An antibody Fv against an Lrp/AsnC family regulator

The starting design is an antibody Fv set against an Lrp/AsnC family transcriptional regulator from a Bacillota bacterium, or possibly one domain of that protein. Every structure here, and every gain, loss or tie, is a computational estimate rather than a measurement.

Target: MGLRAYFLLKVKSETGRDDLRNGVLELEEIPDVDYVEPVAGAFDLVVMTETPSSLEEITAKIAGLPWVDNFTTLRVVDLFDRQTPYPGEGA

Starting design: VH: DVQLQESGPSLVKPSQTLSLTCSVTGDSVTSDLWSWIRKFPGNRLEYMGYVNRTGKTHYNPSLKSRISITRDTSKNQYYLDLNSVTTEDTATYYCANGDLEYWGQGTLVTVSA VL: DIVLTQSPATLSVTPGNSVSLSCRASQSVSTYLHWYQQKSHESPRLLIKAASTLESGIPSRFSGSGSGTDFTLSINSVETEDFGMYFCQQSMSFPLTFGGGTKLEIK

Predicted structure:
Amino acid sequence: MGLRAYFLLKVKSETGRDDLRNGVLELEEIPDVDYVEPVAGAFDLVVMTETPSSLEEITAKIAGLPWVDNFTTLRVVDLFDRQTPYPGEGA
Amino acid sequence: DVQLQESGPSLVKPSQTLSLTCSVTGDSVTSDLWSWIRKFPGNRLEYMGYVNRTGKTHYNPSLKSRISITRDTSKNQYYLDLNSVTTEDTATYYCANGDLEYWGQGTLVTVSA
Amino acid sequence: DIVLTQSPATLSVTPGNSVSLSCRASQSVSTYLHWYQQKSHESPRLLIKAASTLESGIPSRFSGSGSGTDFTLSINSVETEDFGMYFCQQSMSFPLTFGGGTKLEIK
């Protein structure tokens, strides 16, 4: 498995709706980003990432976005050794 | 147990497209990142790129847009296309998972007229 | 790209003796440095991950150490099955890169 992490982003308070949409599209263009979910509550965006390398590069990319105020990083840990069934298993 | 197996032609002519298949068993192609690596004569290894869980790709810049990695989730396979090959693309090609723990056996592809 | 330089290129050893293989990175890779063994006509086999973590099923005579730019793979009491190529590989940054390898051969 590559490194999986969630970035919980707060956007700057002056960020308008159109700017937020453009920000989501910008995040989605980053190769390591699987998807971006706008949310309500303590954070504004949840960004799920997966990379064969360390989180340093993706962290630097997110930190460099001028519309991002701050973020918290949650690294996914493996508590179970589970195999995912695949389509056509046993064919 | 995760197993990977490369398949495709062993001989490709210059200027053609090199096309390889990796068949994955024991895990879903949607559950990991899947990589292509090649080993040149002289023991130099080059990481070529990967496809992630959602089908997004990231390629080594050294390949200058000649590379394409795709997948077919219904067949549990992923693919390498390398365009406009030259004799310098002669190498053993490996498929592997994202953290390079599981590797296929490798397939030698010779580019020759 | 992060360049990994392995030394020596070839290391001759009598079975039963111990050896150390060096890998130096052109910039810090923290502990994102991994070691592989590859024998003729085989795929690479992961030995050590994250500088020092022994992979499951790998004999305890293998160990890894280092962080940052300077890494060592040690083999205590080399066995005849250990001869072959050894590669380091970094996963600090994309693209992932490999060292040029050290050939371990019988003296």

Numbering runs sequentially along each chain. Antibody residues are labelled heavy or light, and their contact partners all belong to the target.

Heavy CDR-H2 lies along the target's acidic stretch from Glu28 to Asp34, while CDR-H1 reaches from Glu50 and Pro52 to the tail around Thr84. Heavy Asp99, in CDR-H3, meets the N-terminal Met1. Light CDR-L3 follows the loop from Pro52 to Ser54 into the helix carrying Glu56 and Glu57. This design is the first incumbent, the best so far, against which a new design is compared.

The first design combines heavy Asp32→Ile and heavy Lys56→Trp, and predicted affinity falls. The lysine hydrogen-bonds to the backbone of target Glu28, Ile30 and Val33, whereas tryptophan only rests against Pro31. Isoleucine gives up the contact with Met1, and the pose shifts. Losing an amine so well suited to backbone oxygens is a plausible cost, though either mutation could be responsible.

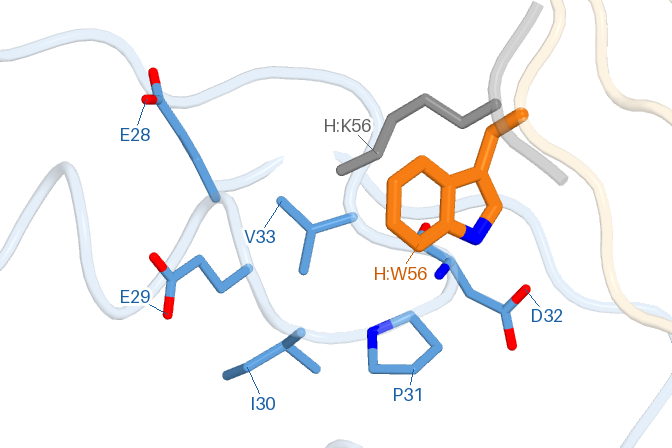
Heavy Lys56→Trp beside target Glu28 to Val33, with the old side chain in gray, the new one in orange and the target in blue. Dashes in these pictures mark polar contacts in a single prediction; the description keeps to bonds found in a majority of the models.

Heavy Gly26→Asp is predicted to be harmless, with no gain either. Glycine only grazes target Gln83 and Tyr86, and aspartate finds no lasting partner, as might be expected at the rim of the interface. The incumbent stays.

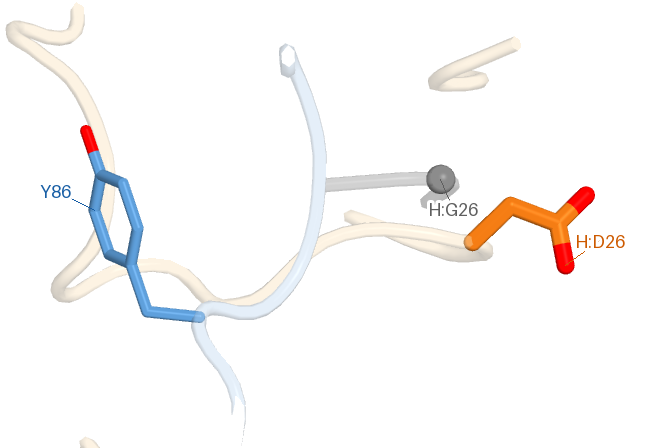
Heavy Gly26→Asp near target Tyr86.

With heavy Asn52→Lys and light Ser91→Phe, predicted affinity rises. Where asparagine has a hydrogen bond to target Asp34, lysine forms a salt bridge, and it also bonds to the backbone of Pro31, Asp32 and Glu50. A flexible, positive side chain suits this oxygen-rich site. Phenylalanine keeps serine's backbone bond to Ser54. The pose shifts, and heavy Tyr50 loses its bond to target Asp32. Lysine looks the likelier contributor, but the credit belongs to the pair, and both enter the new incumbent.

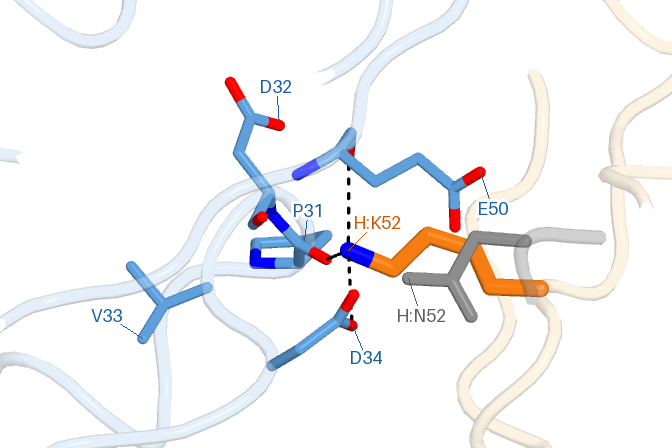
Heavy Asn52→Lys with target Pro31 to Asp34 and Glu50.

Heavy Lys56→Ala together with light Tyr32→Leu is predicted to be harmful. Alanine cannot reach the backbone of target Glu28, Ile30 and Val33. Leucine keeps tyrosine's contact with Ser54 and adds Glu56, but the pose moves and heavy Lys52 loses its bond to Glu50. Removing heavy Lys56 again accompanies a loss, although again it is not the only change.

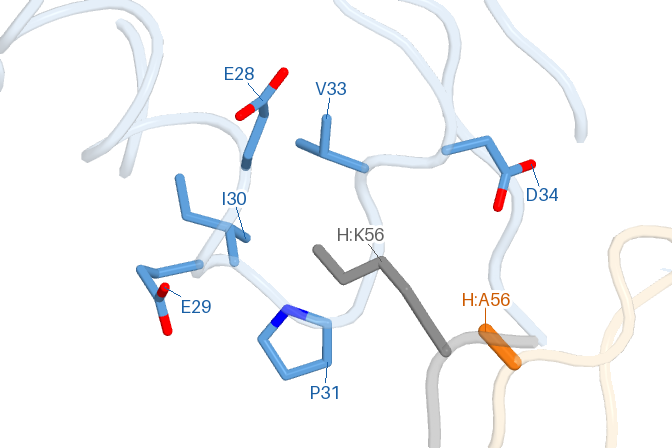
Heavy Lys56→Ala with target Glu28 to Pro31, Val33 and Asp34.

Heavy Leu33→Ile leaves predicted affinity about level. Both isomers sit against target Glu50, Thr51 and Pro52, suggesting that the exact branching matters little. Leucine is retained.

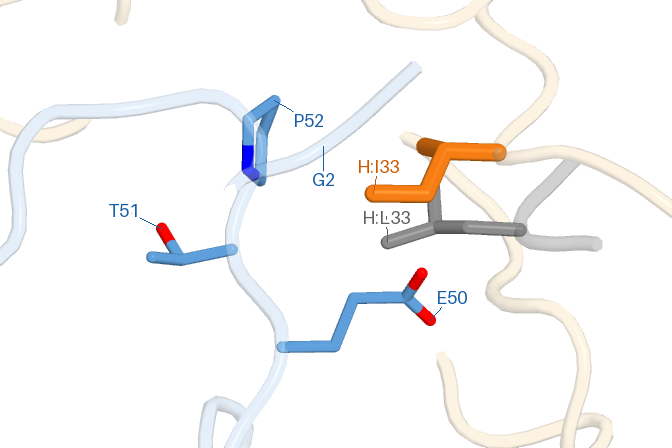
Heavy Leu33→Ile with target Gly2 and Glu50 to Pro52.

A design carrying heavy Leu33→Tyr and heavy Lys52→Arg is far less likely to bind, by the model. Tyrosine adds a bond to the backbone of target Gly2, and arginine forms salt bridges with both Asp32 and Asp34. However, lysine's bonds to the backbone of Asp32 and Glu50 disappear, and in the shifted pose heavy Lys56 lets go of Glu28 and Ile30. Enlarging both neighbours may crowd the site.

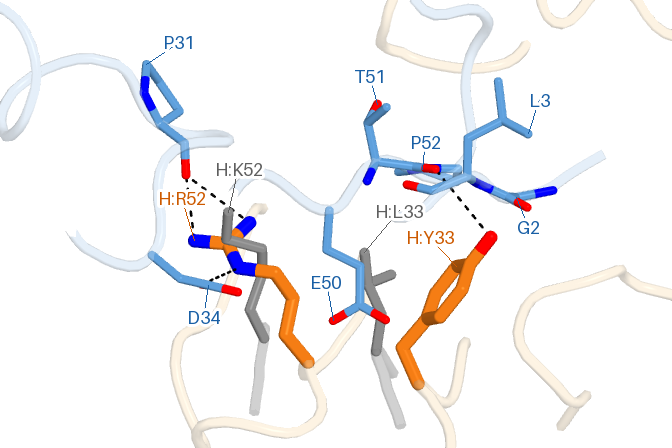
Heavy Leu33→Tyr and Lys52→Arg with target Gly2, Pro31, Asp34 and Glu50 to Pro52.

Light Met92→Leu and light Phe94→Trp are predicted to be helpful as a pair. Their own contacts are unchanged: leucine bonds through its backbone to target Ser54 and lies against Glu56, and tryptophan keeps the backbone bond to Glu57. Nearby, light Tyr32 gains a hydrogen bond to Glu56, light Phe91 settles against Ser53, and heavy Leu33 reaches Gly2. The benefit may come from better seating of the surrounding loops. Both mutations are carried forward.

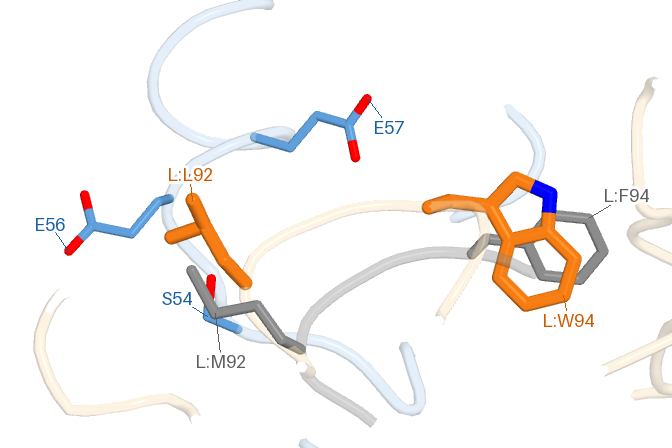
Light Met92→Leu and Phe94→Trp with target Ser54, Glu56 and Glu57.

Predicted affinity falls with heavy Leu33→Thr and light Leu96→Asn. Both leucines rest on target Pro52. The shorter threonine hardly reaches even Glu50, while asparagine trades packing for hydrogen bonds to Ser53 and the Pro52 backbone. Those bonds probably do not repay the lost nonpolar cover, since polar groups must shed water to make them.

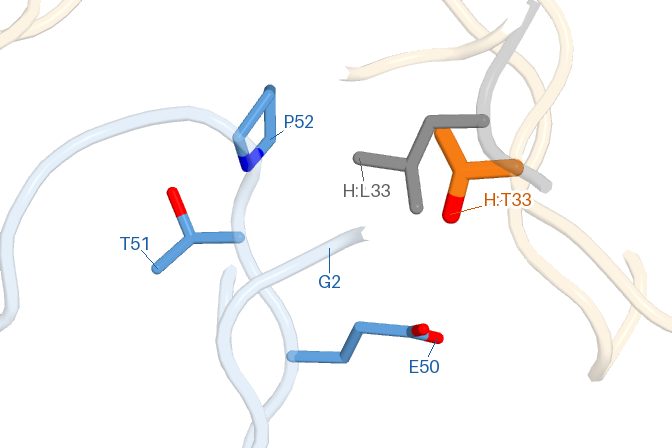
Heavy Leu33→Thr with target Gly2 and Glu50 to Pro52.

Returning heavy Lys52→Asn while adding light Trp94→Pro is predicted to be harmful. The salt bridge to target Asp34 reverts to a hydrogen bond, and lysine's bonds to the target backbone vanish. Proline, which has no backbone NH, touches Ser53 but loses the bond to Glu57. The pose shifts, and with each chain giving up an anchor, the blame cannot be divided.

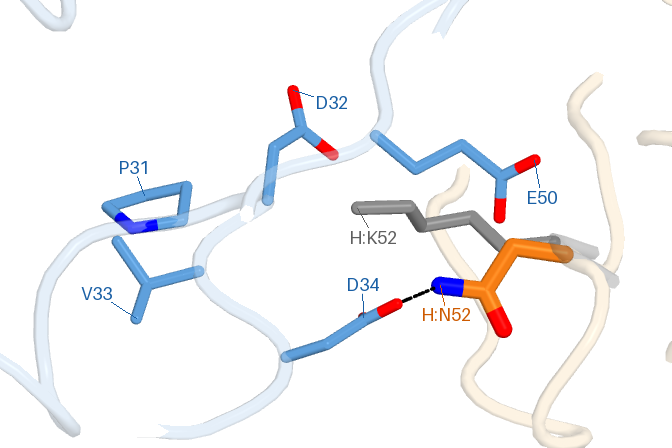
Heavy Lys52→Asn with target Pro31 to Asp34 and Glu50.

Heavy Leu33→Met makes little difference to predicted affinity. Methionine covers target Glu50 and Pro52 as leucine does, touching Thr51 in place of Gly2. Like isoleucine, it suggests that a medium-sized nonpolar side chain is enough. Leucine stays.

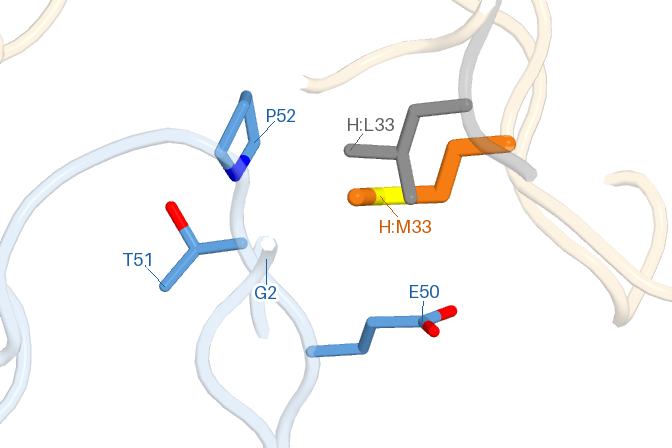
Heavy Leu33→Met with target Gly2 and Glu50 to Pro52.

Heavy Lys52→Arg, on its own, makes the antibody less likely to bind, by the model. Arginine keeps the salt bridge to target Asp34 and adds another to Asp32, but loses lysine's bonds to the backbone of Pro31, Asp32 and Glu50. Heavy Lys56 also loses its bond to Ile30. Charge alone is apparently insufficient: lysine's compact amine seems to fit among the backbone oxygens better than a broad, flat guanidinium group.

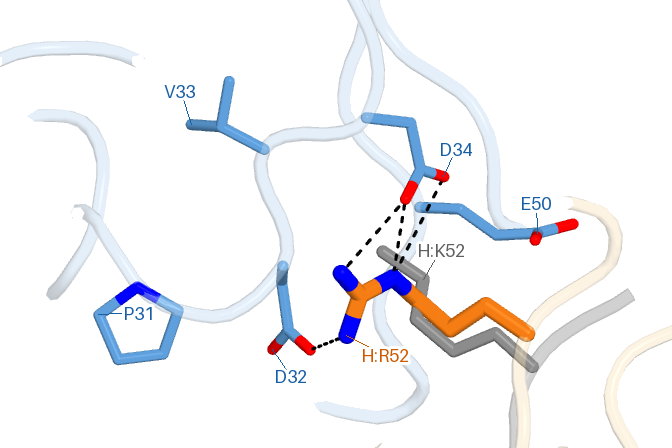
Heavy Lys52→Arg with target Pro31 to Asp34 and Glu50.

Light Ser93→Arg is predicted to be harmless but no improvement. Arginine lies against target Glu57 just as serine does, and no salt bridge forms despite the opposite charges. The incumbent keeps serine.

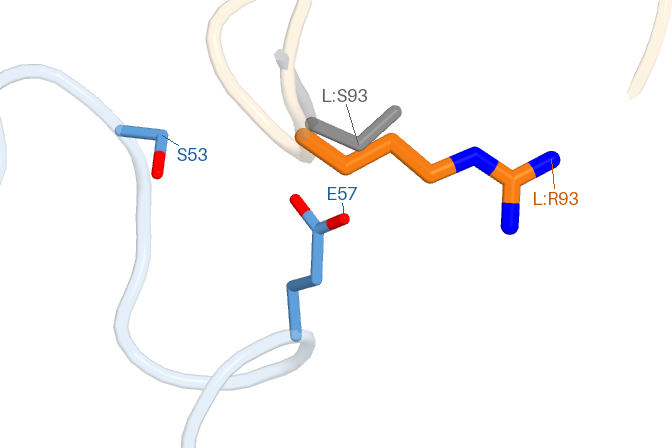
Light Ser93→Arg with target Ser53 and Glu57.

After light Trp94→Tyr, predicted affinity falls. Tyrosine preserves the backbone bond to target Glu57 and even adds contact with Pro52, so the contacts do not explain the loss. The pose does shift, which hints that tryptophan's bulk helps position the Fv.

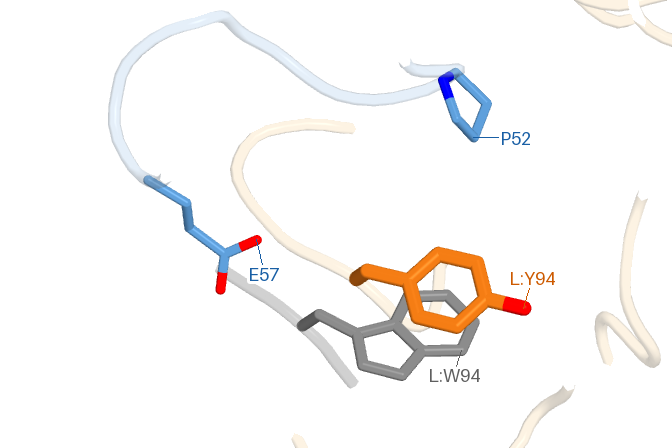
Light Trp94→Tyr with target Pro52 and Glu57.

The combination of heavy Tyr50→Gln and light Ser93→Asp is predicted to be very harmful. The model cannot place this antibody with confidence, so there are no new contacts to read. Glutamine removes a ring that rests on target Pro52, and aspartate puts a negative charge at a position facing Glu57. Either could be at fault.

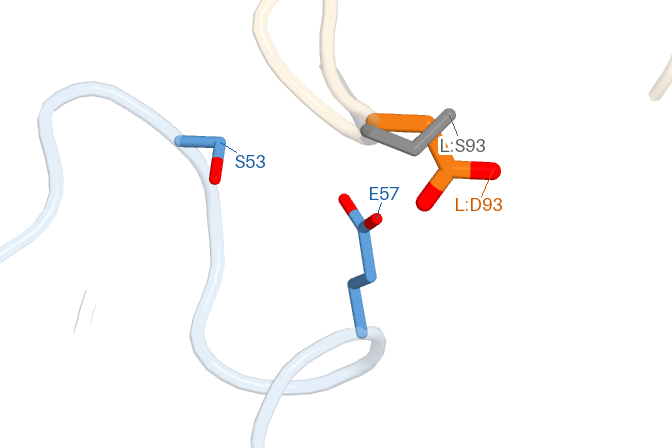
Light Ser93→Asp with target Ser53 and Glu57.

Heavy Ser31→Asn with light Phe91→Asn lowers predicted affinity. The heavy position only brushes the target before and after, near Gln83. The light asparagine keeps phenylalanine's contact with Ser53 and backbone bond to Ser54, while heavy Leu33 slips off Gly2. These small differences offer no clear explanation, though the phenyl ring may help support its loop.

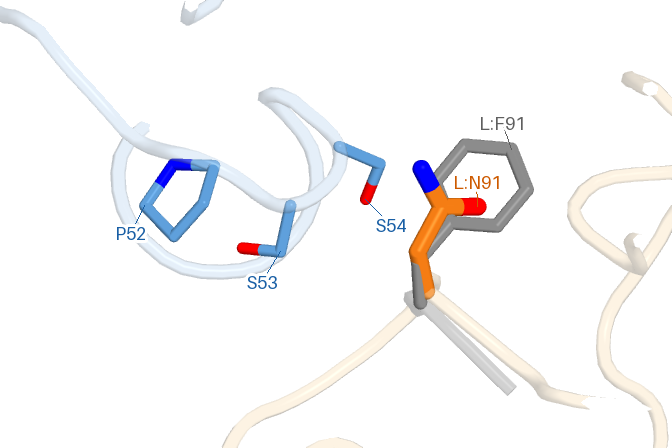
Light Phe91→Asn with target Pro52 to Ser54.

Predicted affinity falls sharply with heavy Lys52→Tyr. Tyrosine still bonds to the backbone of target Pro31 and Asp32, but loses the Asp34 salt bridge and the hold on Glu50. Heavy Leu33 also comes away from Gly2 and Pro52. A bulky neutral ring seems to leave the acidic site without its countercharge while disturbing the packing next door.

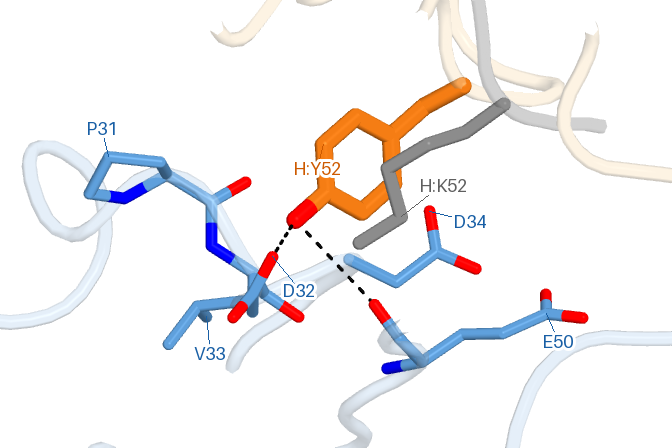
Heavy Lys52→Tyr with target Pro31 to Asp34 and Glu50.

Heavy Thr54→Met is predicted to be helpful. In the incumbent, threonine hydrogen-bonds to target Asp34 and touches Tyr86. Methionine gives up that bond and the Tyr86 contact, and stretches across Asp34, Tyr35 and Met48 on the target's strands. Heavy Arg53 gains a backbone bond to Glu50, and heavy Asp99 a bond to Gly2. Covering this partly nonpolar patch appears to be worth more than the lost hydrogen bond, and methionine joins the incumbent.

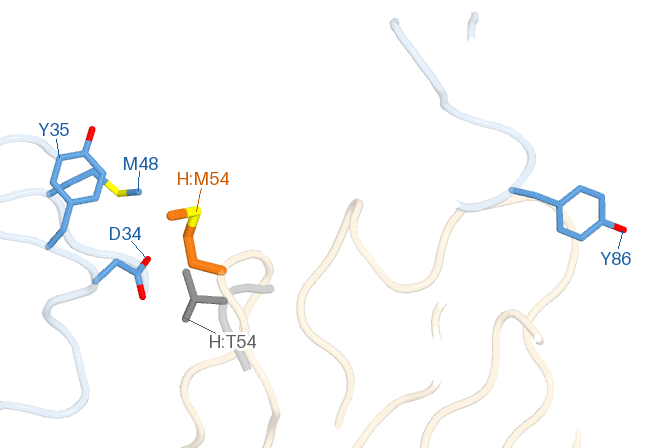
Heavy Thr54→Met with target Asp34, Tyr35, Met48 and Tyr86.

With heavy Asp99→Arg and light Leu92→Val, the antibody is much less likely to bind, by the model, and no reliable pose emerges. The aspartate bonds to the backbone of target Met1 and Gly2, where arginine would be a poor substitute as an acceptor. Valine's branching might also disturb the loop that holds Ser54 and Glu56. The two effects cannot be separated.

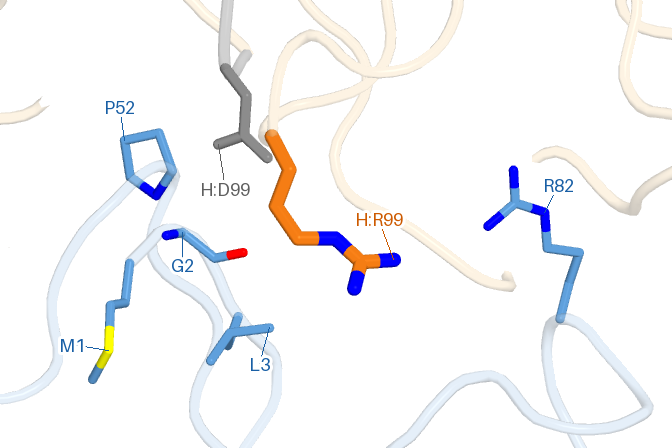
Heavy Asp99→Arg with target Met1 to Leu3, Pro52 and Arg82.

The best design overall therefore carries heavy Asn52→Lys and Thr54→Met, plus light Ser91→Phe, Met92→Leu and Phe94→Trp. Its predicted affinity is far above that of the start, and its interface is modelled with confidence.

Final design: VH: DVQLQESGPSLVKPSQTLSLTCSVTGDSVTSDLWSWIRKFPGNRLEYMGYVKRMGKTHYNPSLKSRISITRDTSKNQYYLDLNSVTTEDTATYYCANGDLEYWGQGTLVTVSA VL: DIVLTQSPATLSVTPGNSVSLSCRASQSVSTYLHWYQQKSHESPRLLIKAASTLESGIPSRFSGSGSGTDFTLSINSVETEDFGMYFCQQFLSWPLTFGGGTKLEIK

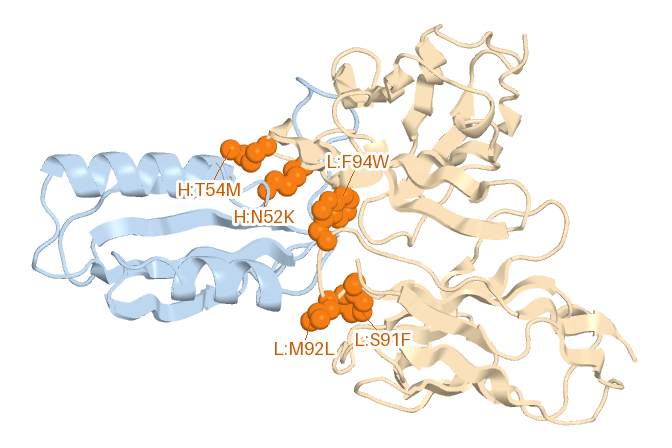
The whole final complex, with the target in pale blue, the binder in pale orange and the side chains that differ from the start as orange spheres.

The predictions favor a binder that meets the target's stretch from Glu28 to Asp34 with lysines that reach its backbone. The evidence is clearest at heavy 52, where lysine beats both arginine and tyrosine, and more tentative at heavy 56. Beside them, they favor methionine at heavy 54 over target Tyr35 and Met48, and leucine, isoleucine or methionine at heavy 33 against Pro52. In the light chain, they favor Phe91, Leu92 and Trp94, with the loop's backbone bonded to target Ser54 and Glu57.

Heavy Tyr50 and light Leu96 on the target's Pro52, and heavy Asp99 at its N-terminus, look worth keeping, although each was changed only in a pair. With the same caveat, the predictions discourage an acid facing Glu57, proline at light 94, and either a small polar residue or a large ring at heavy 33. Above all, they warn against an extra salt bridge or hydrogen bond that comes at the expense of the existing backbone bonds or nonpolar packing.